# Side-chain changes in a minibinder against the toxin CcdB

Our target is the toxin CcdB from Caulobacteraceae.

Target sequence: MVIRQFDLFANPSPRSRDEAPYIVVLQSHHAGDLPTIVVAPVYRRETFEVLTRLSVAIESRGHSLVVSIPELVAINIALLHRRSGSLAEHEDAIRRALDRLFTGF

Starting minibinder, 82 residues: MKRKPTMDEVRRVGKRLVRQNYPFTRHAKDIKVLNIVPAAEFAPELDDLYFFFVGVRLGDRVELYGVSVPMEADPAFINAPS

Predicted structure:
Amino acid sequence: MVIRQFDLFANPSPRSRDEAPYIVVLQSHHAGDLPTIVVAPVYRRETFEVLTRLSVAIESRGHSLVVSIPELVAINIALLHRRSGSLAEHEDAIRRALDRLFTGF
Amino acid sequence: MKRKPTMDEVRRVGKRLVRQNYPFTRHAKDIKVLNIVPAAEFAPELDDLYFFFVGVRLGDRVELYGVSVPMEADPAFINAPS
């Protein structure tokens, strides 16, 4: 399976998937033999209480979603089962939030 | 003689592993550990690892890379040179 930056997958975490049904791949390059990849949770807008400068609110295919940049994790790539779409059209907003996280504002 | 690395050691090991796994990042001046979580939160069978991210500035973009670091490791692994 070819995994690309900004691909959406079902959230594999039983703790968080009710609130955040998806994860988005944020890693720019994946060395093919490494077991992990960097993702962020993607919440339904209505379940995400407080938007910050590190929250990326997105309208995609009739859904209001929030990418939570402070909650970046690296997960086992084997947990990426079903691609549910892509947020590539929102790359600029996501990259601005990543830059804010990296610089501390 | 495994031990738990300190969080500072975990961050240093994580940066070292990014440079080892992604050689094009070896000369980047801006490398930061952005988040650290127990791997078991996402893969219960990985209960002996931290997952964490390293942000690397490459040109005008911040790019993200992930590595896993053992929660206990030999001092030689913890202290290995970059």

Every structure and effect we discuss rests on a computer model's prediction of the interface, not on measurement.

## 1. Positions 30 and 64

With the starting design as our template, we put leucine in place of Asp30 and histidine in place of Leu64. Predicted affinity is lower. In the template, Asp30 rests against the target's Phe102, while Leu64, on the binder's third strand, sits among the target's Leu26, Val38, Leu72 and Leu98. The variant has no reliable placement. Polar histidine probably suits that greasy patch poorly, though either change could be responsible.

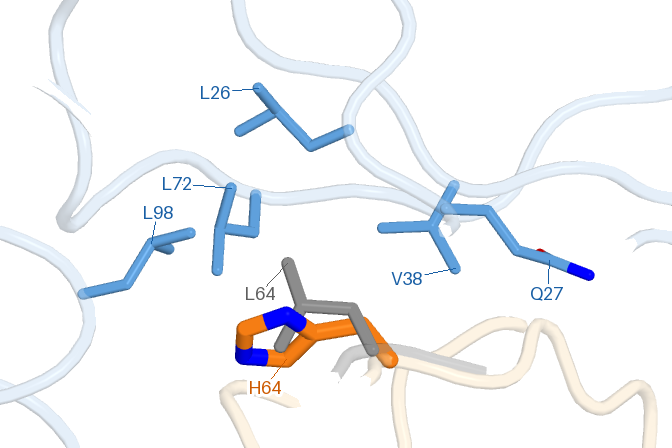
Histidine in place of Leu64, laid onto the template's pose near the target's Leu26, Val38, Leu72 and Leu98, with the old side chain gray, the new one orange and target residues blue. The close-ups each come from a single predicted structure, whose polar contacts are dashed; the description keeps to bonds found in a majority of the models.

## 2. Positions 30 and 53

Next come tryptophan in place of Asp30 and lysine in place of Phe53. Computed binding goes down. Phe53, on the second strand, lies against the target's Val38, Leu72 and Val73. Burying a charge there would plausibly be costly, but the variant's pose is uncertain, and the bulky tryptophan may contribute too.

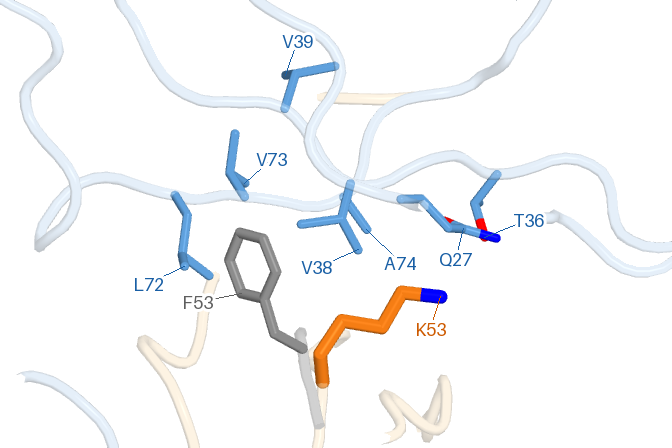
Lysine in place of Phe53, with the target's Val38, Leu72 and Val73.

## 3. Positions 52 and 53

Methionine in place of Phe52, with tryptophan in place of Phe53, is predicted to impair binding. Phe52 has no consistent contact with the target, so any effect there may act through the binder's fold. Tryptophan keeps position 53 aromatic but may be too large beside the target's Val38 and Leu72. Without a dependable pose, that remains an inference.

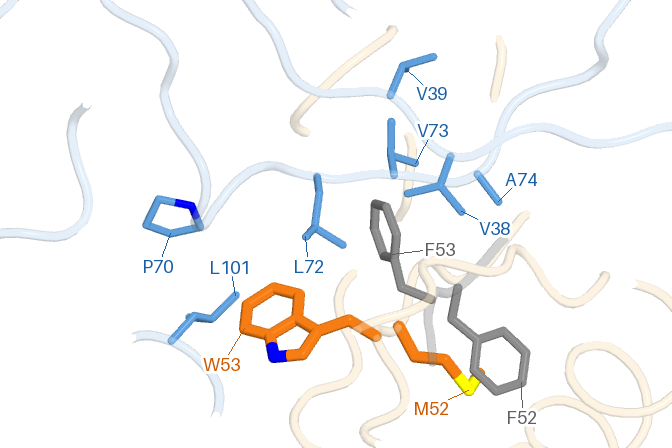
Tryptophan in place of Phe53 and methionine in place of Phe52, with the target's Val38, Leu72 and Val73.

## 4. Positions 37 and 65

Now we try tryptophan in place of Val37 and threonine in place of Tyr65. The pair ranks worse. Val37, in a loop, touches the target's Val73, while Tyr65 only grazes the target's Gln27, His29 and Val38. The model cannot settle on a complex. Perhaps the loop becomes crowded, or the third strand misses its aromatic ring.

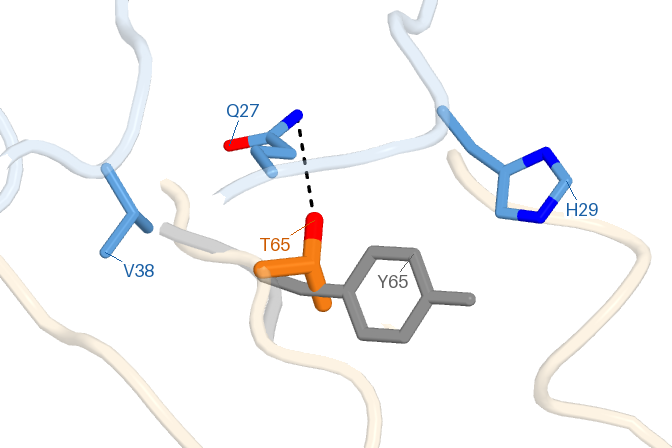
Threonine in place of Tyr65, with the target's Gln27, His29 and Val38.

## 5. Positions 42 and 57

This step, leucine in place of Phe42 and tyrosine in place of Arg57, is computed to be unfavorable. The template's Phe42 covers the target's Val73 and Ile75, and Arg57 forms a salt bridge with the target's Asp99. We shrink a hydrophobic side chain and remove a charge at once, and either could explain why no convincing pose emerges.

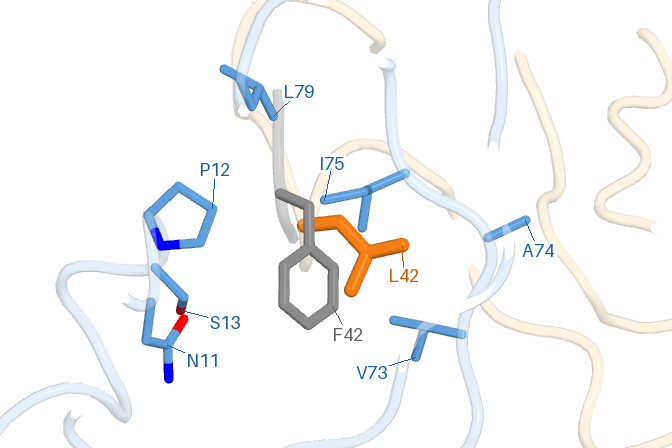
Leucine in place of Phe42, laid onto the template's pose near the target's Val73 and Ile75.

## 6. Positions 53 and 61

What about tyrosine in place of Phe53 and lysine in place of Arg61? Predicted affinity is lower, so the starting design remains our template. Arg61 pairs with the target's Glu91 and lies against the target's Arg95. Lysine keeps the charge with less reach, while tyrosine brings a hydroxyl to a nonpolar site. Both might matter, but the new contacts are too uncertain to read.

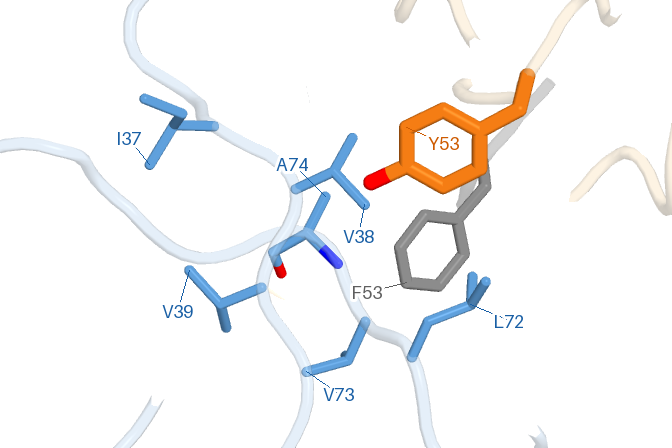
Tyrosine in place of Phe53, with the target's Val38, Leu72 and Val73.

## 7. Positions 24 and 68

With glutamate in place of Phe24 and glutamine in place of Ser68, computed binding goes up. Phe24, in a loop, simply leans on the target's His29; glutamate keeps that contact and adds a hydrogen bond. On the third strand, Ser68 hardly reaches the target's Thr36, whereas the longer glutamine lies against both it and Pro35. Either gain could account for the result, and we carry both changes forward.

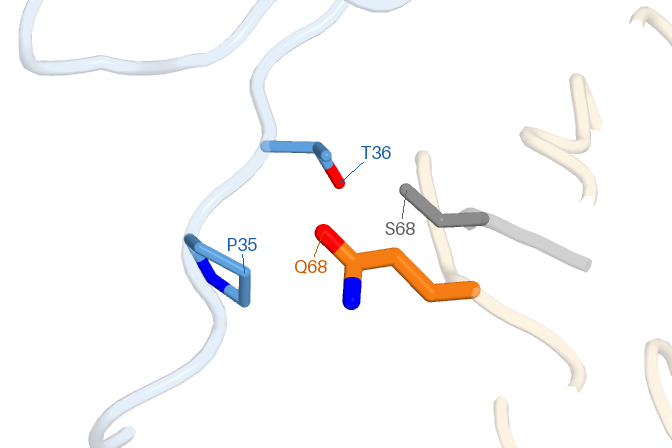
Glutamine in place of Ser68, with the target's Pro35 and Thr36.

## 8. Position 32

Glycine in place of Lys32 ranks worse than the new template. From the first strand, lysine lies along the target's Phe102 and hydrogen-bonds to its backbone. Glycine scarcely meets it. Elsewhere, the binder's Tyr22 loses contacts with the target's His30 and Ala31, and the binder's Arg57 comes off Phe102, which suggests a wider loosening.

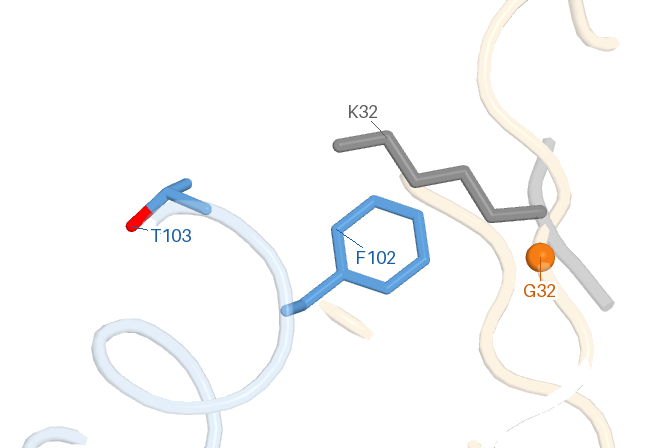
Glycine in place of Lys32, with the target's Phe102 and Thr103.

## 9. Position 30

We put asparagine in place of Asp30, and predicted affinity is far lower. The shape is nearly the same, yet the binder can no longer be placed reliably. Aspartate's contact with the target's Phe102 does not explain so large an effect. Its charge may matter within the binder, which would also fit steps 1 and 2.

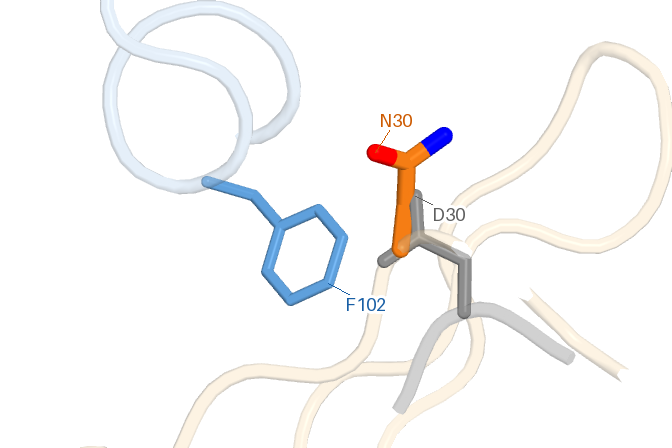
Asparagine in place of Asp30, with the target's Phe102.

## 10. Positions 51 and 67

Here we have asparagine in place of Phe51 and histidine in place of Val67. The pair ranks far better and becomes the template. Phe51, on the second strand, rests on the target's Thr36 and Ala74; asparagine instead hydrogen-bonds to the backbone of Ala74. Histidine, like valine before it, only brushes the target. Satisfying a backbone group on a target strand is a plausible explanation, but packing also shifts elsewhere, and we cannot credit either change alone.

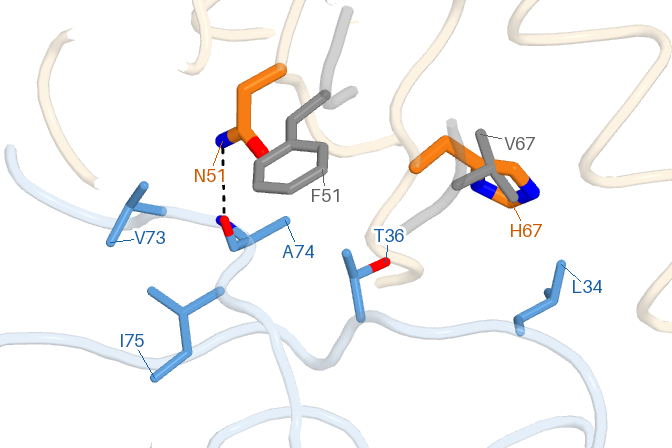
Asparagine in place of Phe51 and histidine in place of Val67, with the target's Leu34, Thr36 and Ala74.

## 11. Position 63

Serine in place of Glu63 sends computed binding sharply down. Glutamate, on the third strand, makes a salt bridge with the target's Arg95. Serine offers a hydrogen bond to the target's Ser28 instead, and the backbone of the binder's Val62 loses its own bond to Arg95. The binder's His67 gains contacts, but apparently these cannot make up for the charge pair.

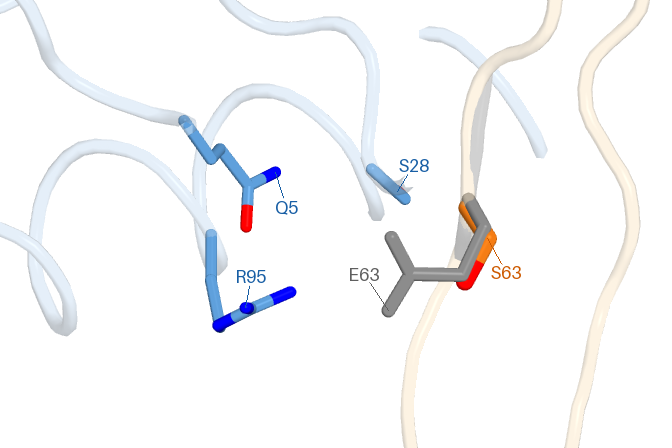
Serine in place of Glu63, with the target's Gln5, Ser28 and Arg95.

## 12. Position 63

Tryptophan in place of Glu63 is computed to be strongly unfavorable. This time there is no trustworthy pose. A small neutral residue and a large one both fare badly, so the likely common cause is the missing negative charge opposite the target's Arg95.

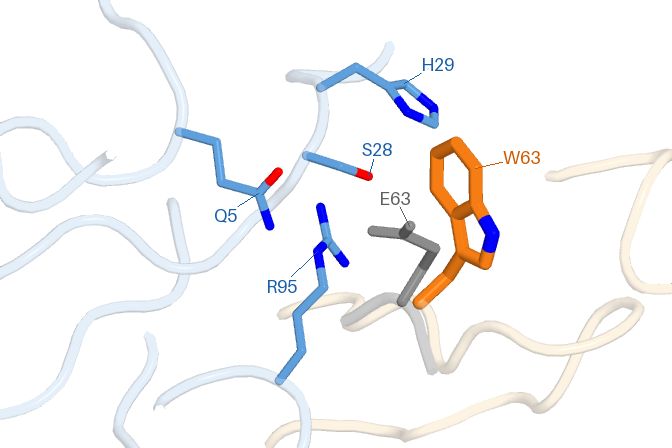
Tryptophan in place of Glu63, with the target's Ser28, His29 and Arg95.

## 13. Position 66

Now take lysine in place of Gly66. Predicted affinity is much lower. The glycine's backbone hydrogen-bonds to the target's Gln27 and Thr36, holding the binder's third strand close. There is probably no room for a long side chain, and the model finds no secure arrangement for the variant.

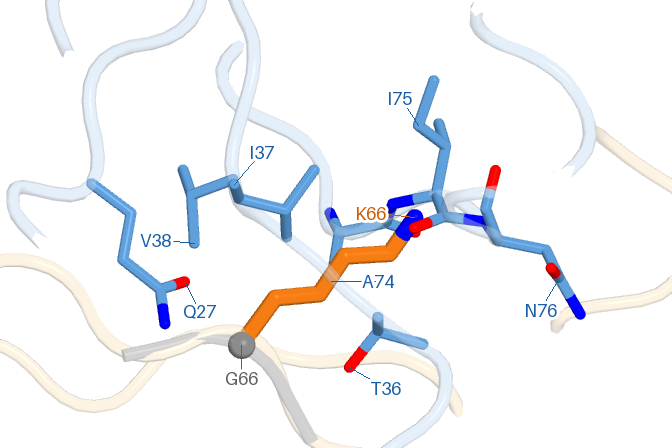
Lysine in place of Gly66, laid onto the template's pose near the target's Gln27, Thr36 and Val38.

## 14. Position 62

Asparagine in place of Val62 is predicted to improve binding. Valine touches the target's Asp99 and Phe102. Asparagine stays against Phe102 and hydrogen-bonds to Asp99, presumably making it a better neighbor for that carboxylate. The packing around Phe102 also reorganizes: the binder's Leu34 and Leu64 come into contact as its Asp30 and Lys32 let go. Asn62 joins the template.

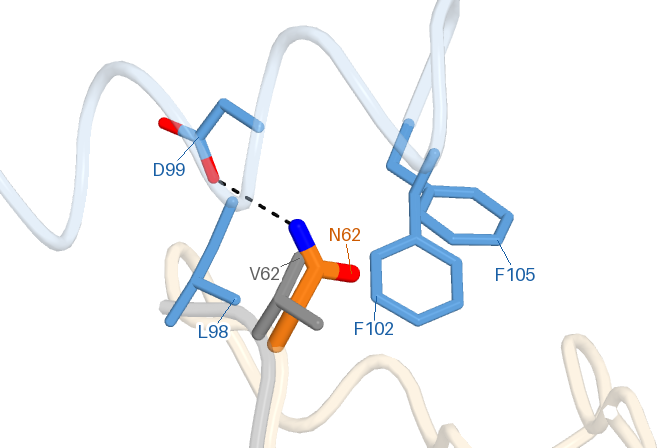
Asparagine in place of Val62, with the target's Leu98, Asp99 and Phe102.

## 15. Positions 62 and 63

Leucine in place of Asn62, together with methionine in place of Glu63, ranks far worse. In the template, Asn62 bonds to the target's Asp99, and Glu63 engages the target's Ser28 and Arg95. Nonpolar side chains cannot supply these interactions, and the pose becomes uncertain. Given steps 11 and 12, losing the glutamate could be enough.

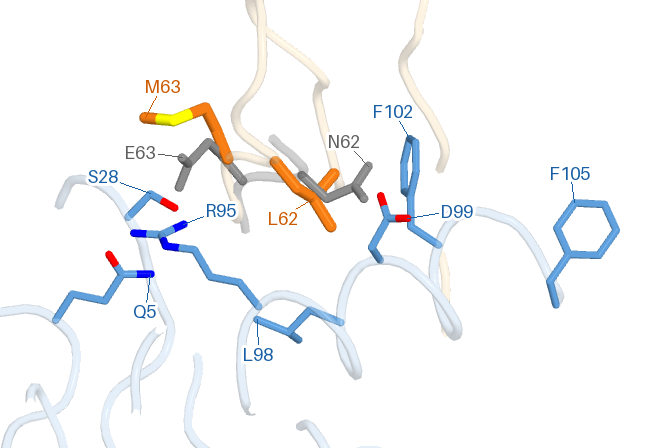
Leucine in place of Asn62 and methionine in place of Glu63, with the target's Ser28, Arg95, Asp99 and Phe102.

## 16. Position 53

With alanine in place of Phe53, predicted affinity is higher, and we keep the change. Alanine still touches the target's Val38 but gives up its neighbor Leu72. The binder's Leu34 now reaches that leucine, its Asn35 bonds to the backbone of the target's Pro70, and its Lys32 returns to the target's Phe102. Removing the ring may let the surfaces settle together. That fits the lysine, tryptophan and tyrosine variants, all bulky, though each carries a second change.

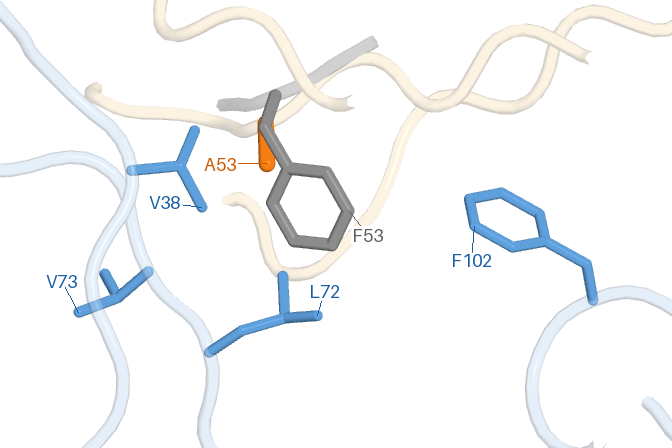
Alanine in place of Phe53, with the target's Val38, Leu72 and Val73.

## 17. Position 68

Asparagine in place of Gln68 is predicted to impair binding. In this template, glutamine lies against the target's Pro35 and Thr36 and hydrogen-bonds to the target's Asn76. Asparagine, one carbon shorter, loses the bond and only skims the other two residues. Contacts shift elsewhere too, but reach seems the simplest explanation.

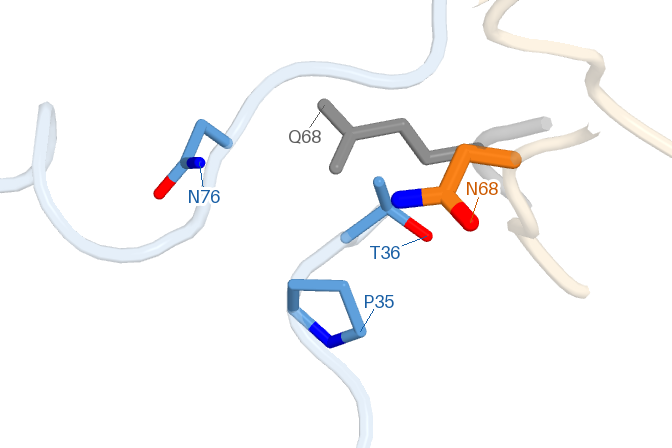
Asparagine in place of Gln68, with the target's Pro35, Thr36 and Asn76.

## 18. Positions 46 and 51

We put serine in place of Leu46 and tyrosine in place of Asn51. Computed binding goes down, and the template stays. Position 46, in a loop, loses a faint contact with the target's Asn76. Tyrosine spreads across the target's Thr36, Ala74, Ile75 and Asn76, but the hydrogen bond to Ala74 disappears, as does the one from the binder's Gln68 to Asn76. Broader packing may be a poor trade for those bonds, although serine could share the blame.

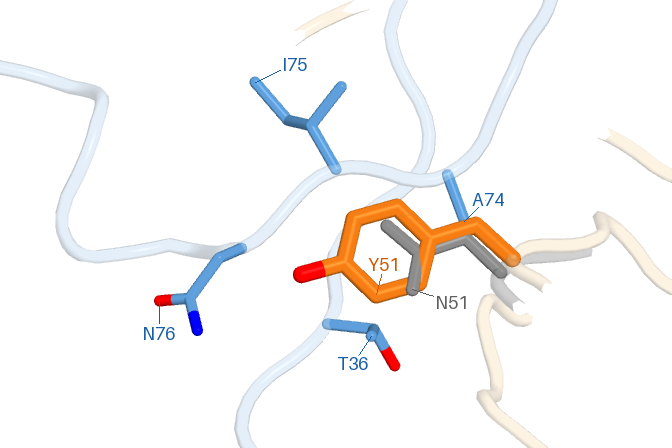
Tyrosine in place of Asn51, with the target's Thr36, Ala74, Ile75 and Asn76.

## What this target wants from a binder

The best of the series is the design from step 16, which ranks far better than the start and has a confidently predicted interface. It carries Glu24, Asn51, Ala53, Asn62, His67 and Gln68.

Its sequence: MKRKPTMDEVRRVGKRLVRQNYPETRHAKDIKVLNIVPAAEFAPELDDLYNFAVGVRLGDRNELYGHQVPMEADPAFINAPS

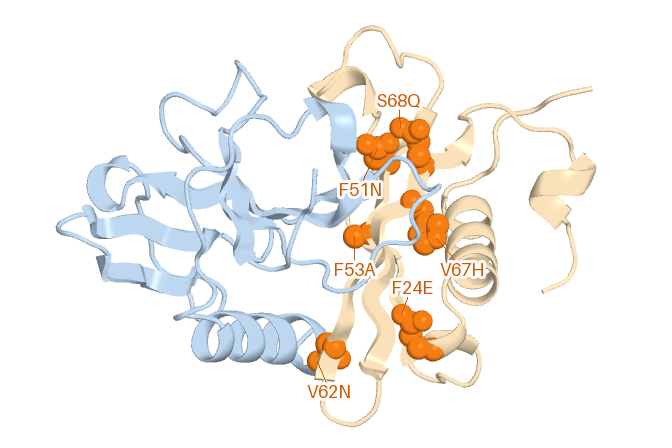
The whole final complex, with the target pale blue, the binder pale orange and side chains that differ from the start as orange spheres.

The predictions favor an interface built around the binder's third strand. Leu64 fills the hydrophobic patch formed by the target's Leu26, Val38, Leu72, Leu98 and Phe102, and Gly66 allows close backbone bonding. Around them, the binder's Arg61, Asn62 and Glu63 meet the target's Glu91, Asp99 and Arg95, respectively, with the strongest evidence for the negative charge at 63. Position 68 favors an amide long enough to reach the target's Asn76.

On the second strand, the predictions prefer a small side chain at 53 and, less certainly, a compact hydrogen-bonding one at 51. Further out, the binder's Tyr22 and Glu24 bond to the target loop around His29, its Asn35 bonds to target backbone, and its Lys32, Leu34 and Phe42 supply packing.

The changes to avoid, on these predictions, are neutralizing the binder's Asp30 or Glu63, putting a long side chain at Gly66, stripping Lys32 and shortening Gln68. Overall, the modelled target favors well-placed polar partners around a hydrophobic center over added bulk.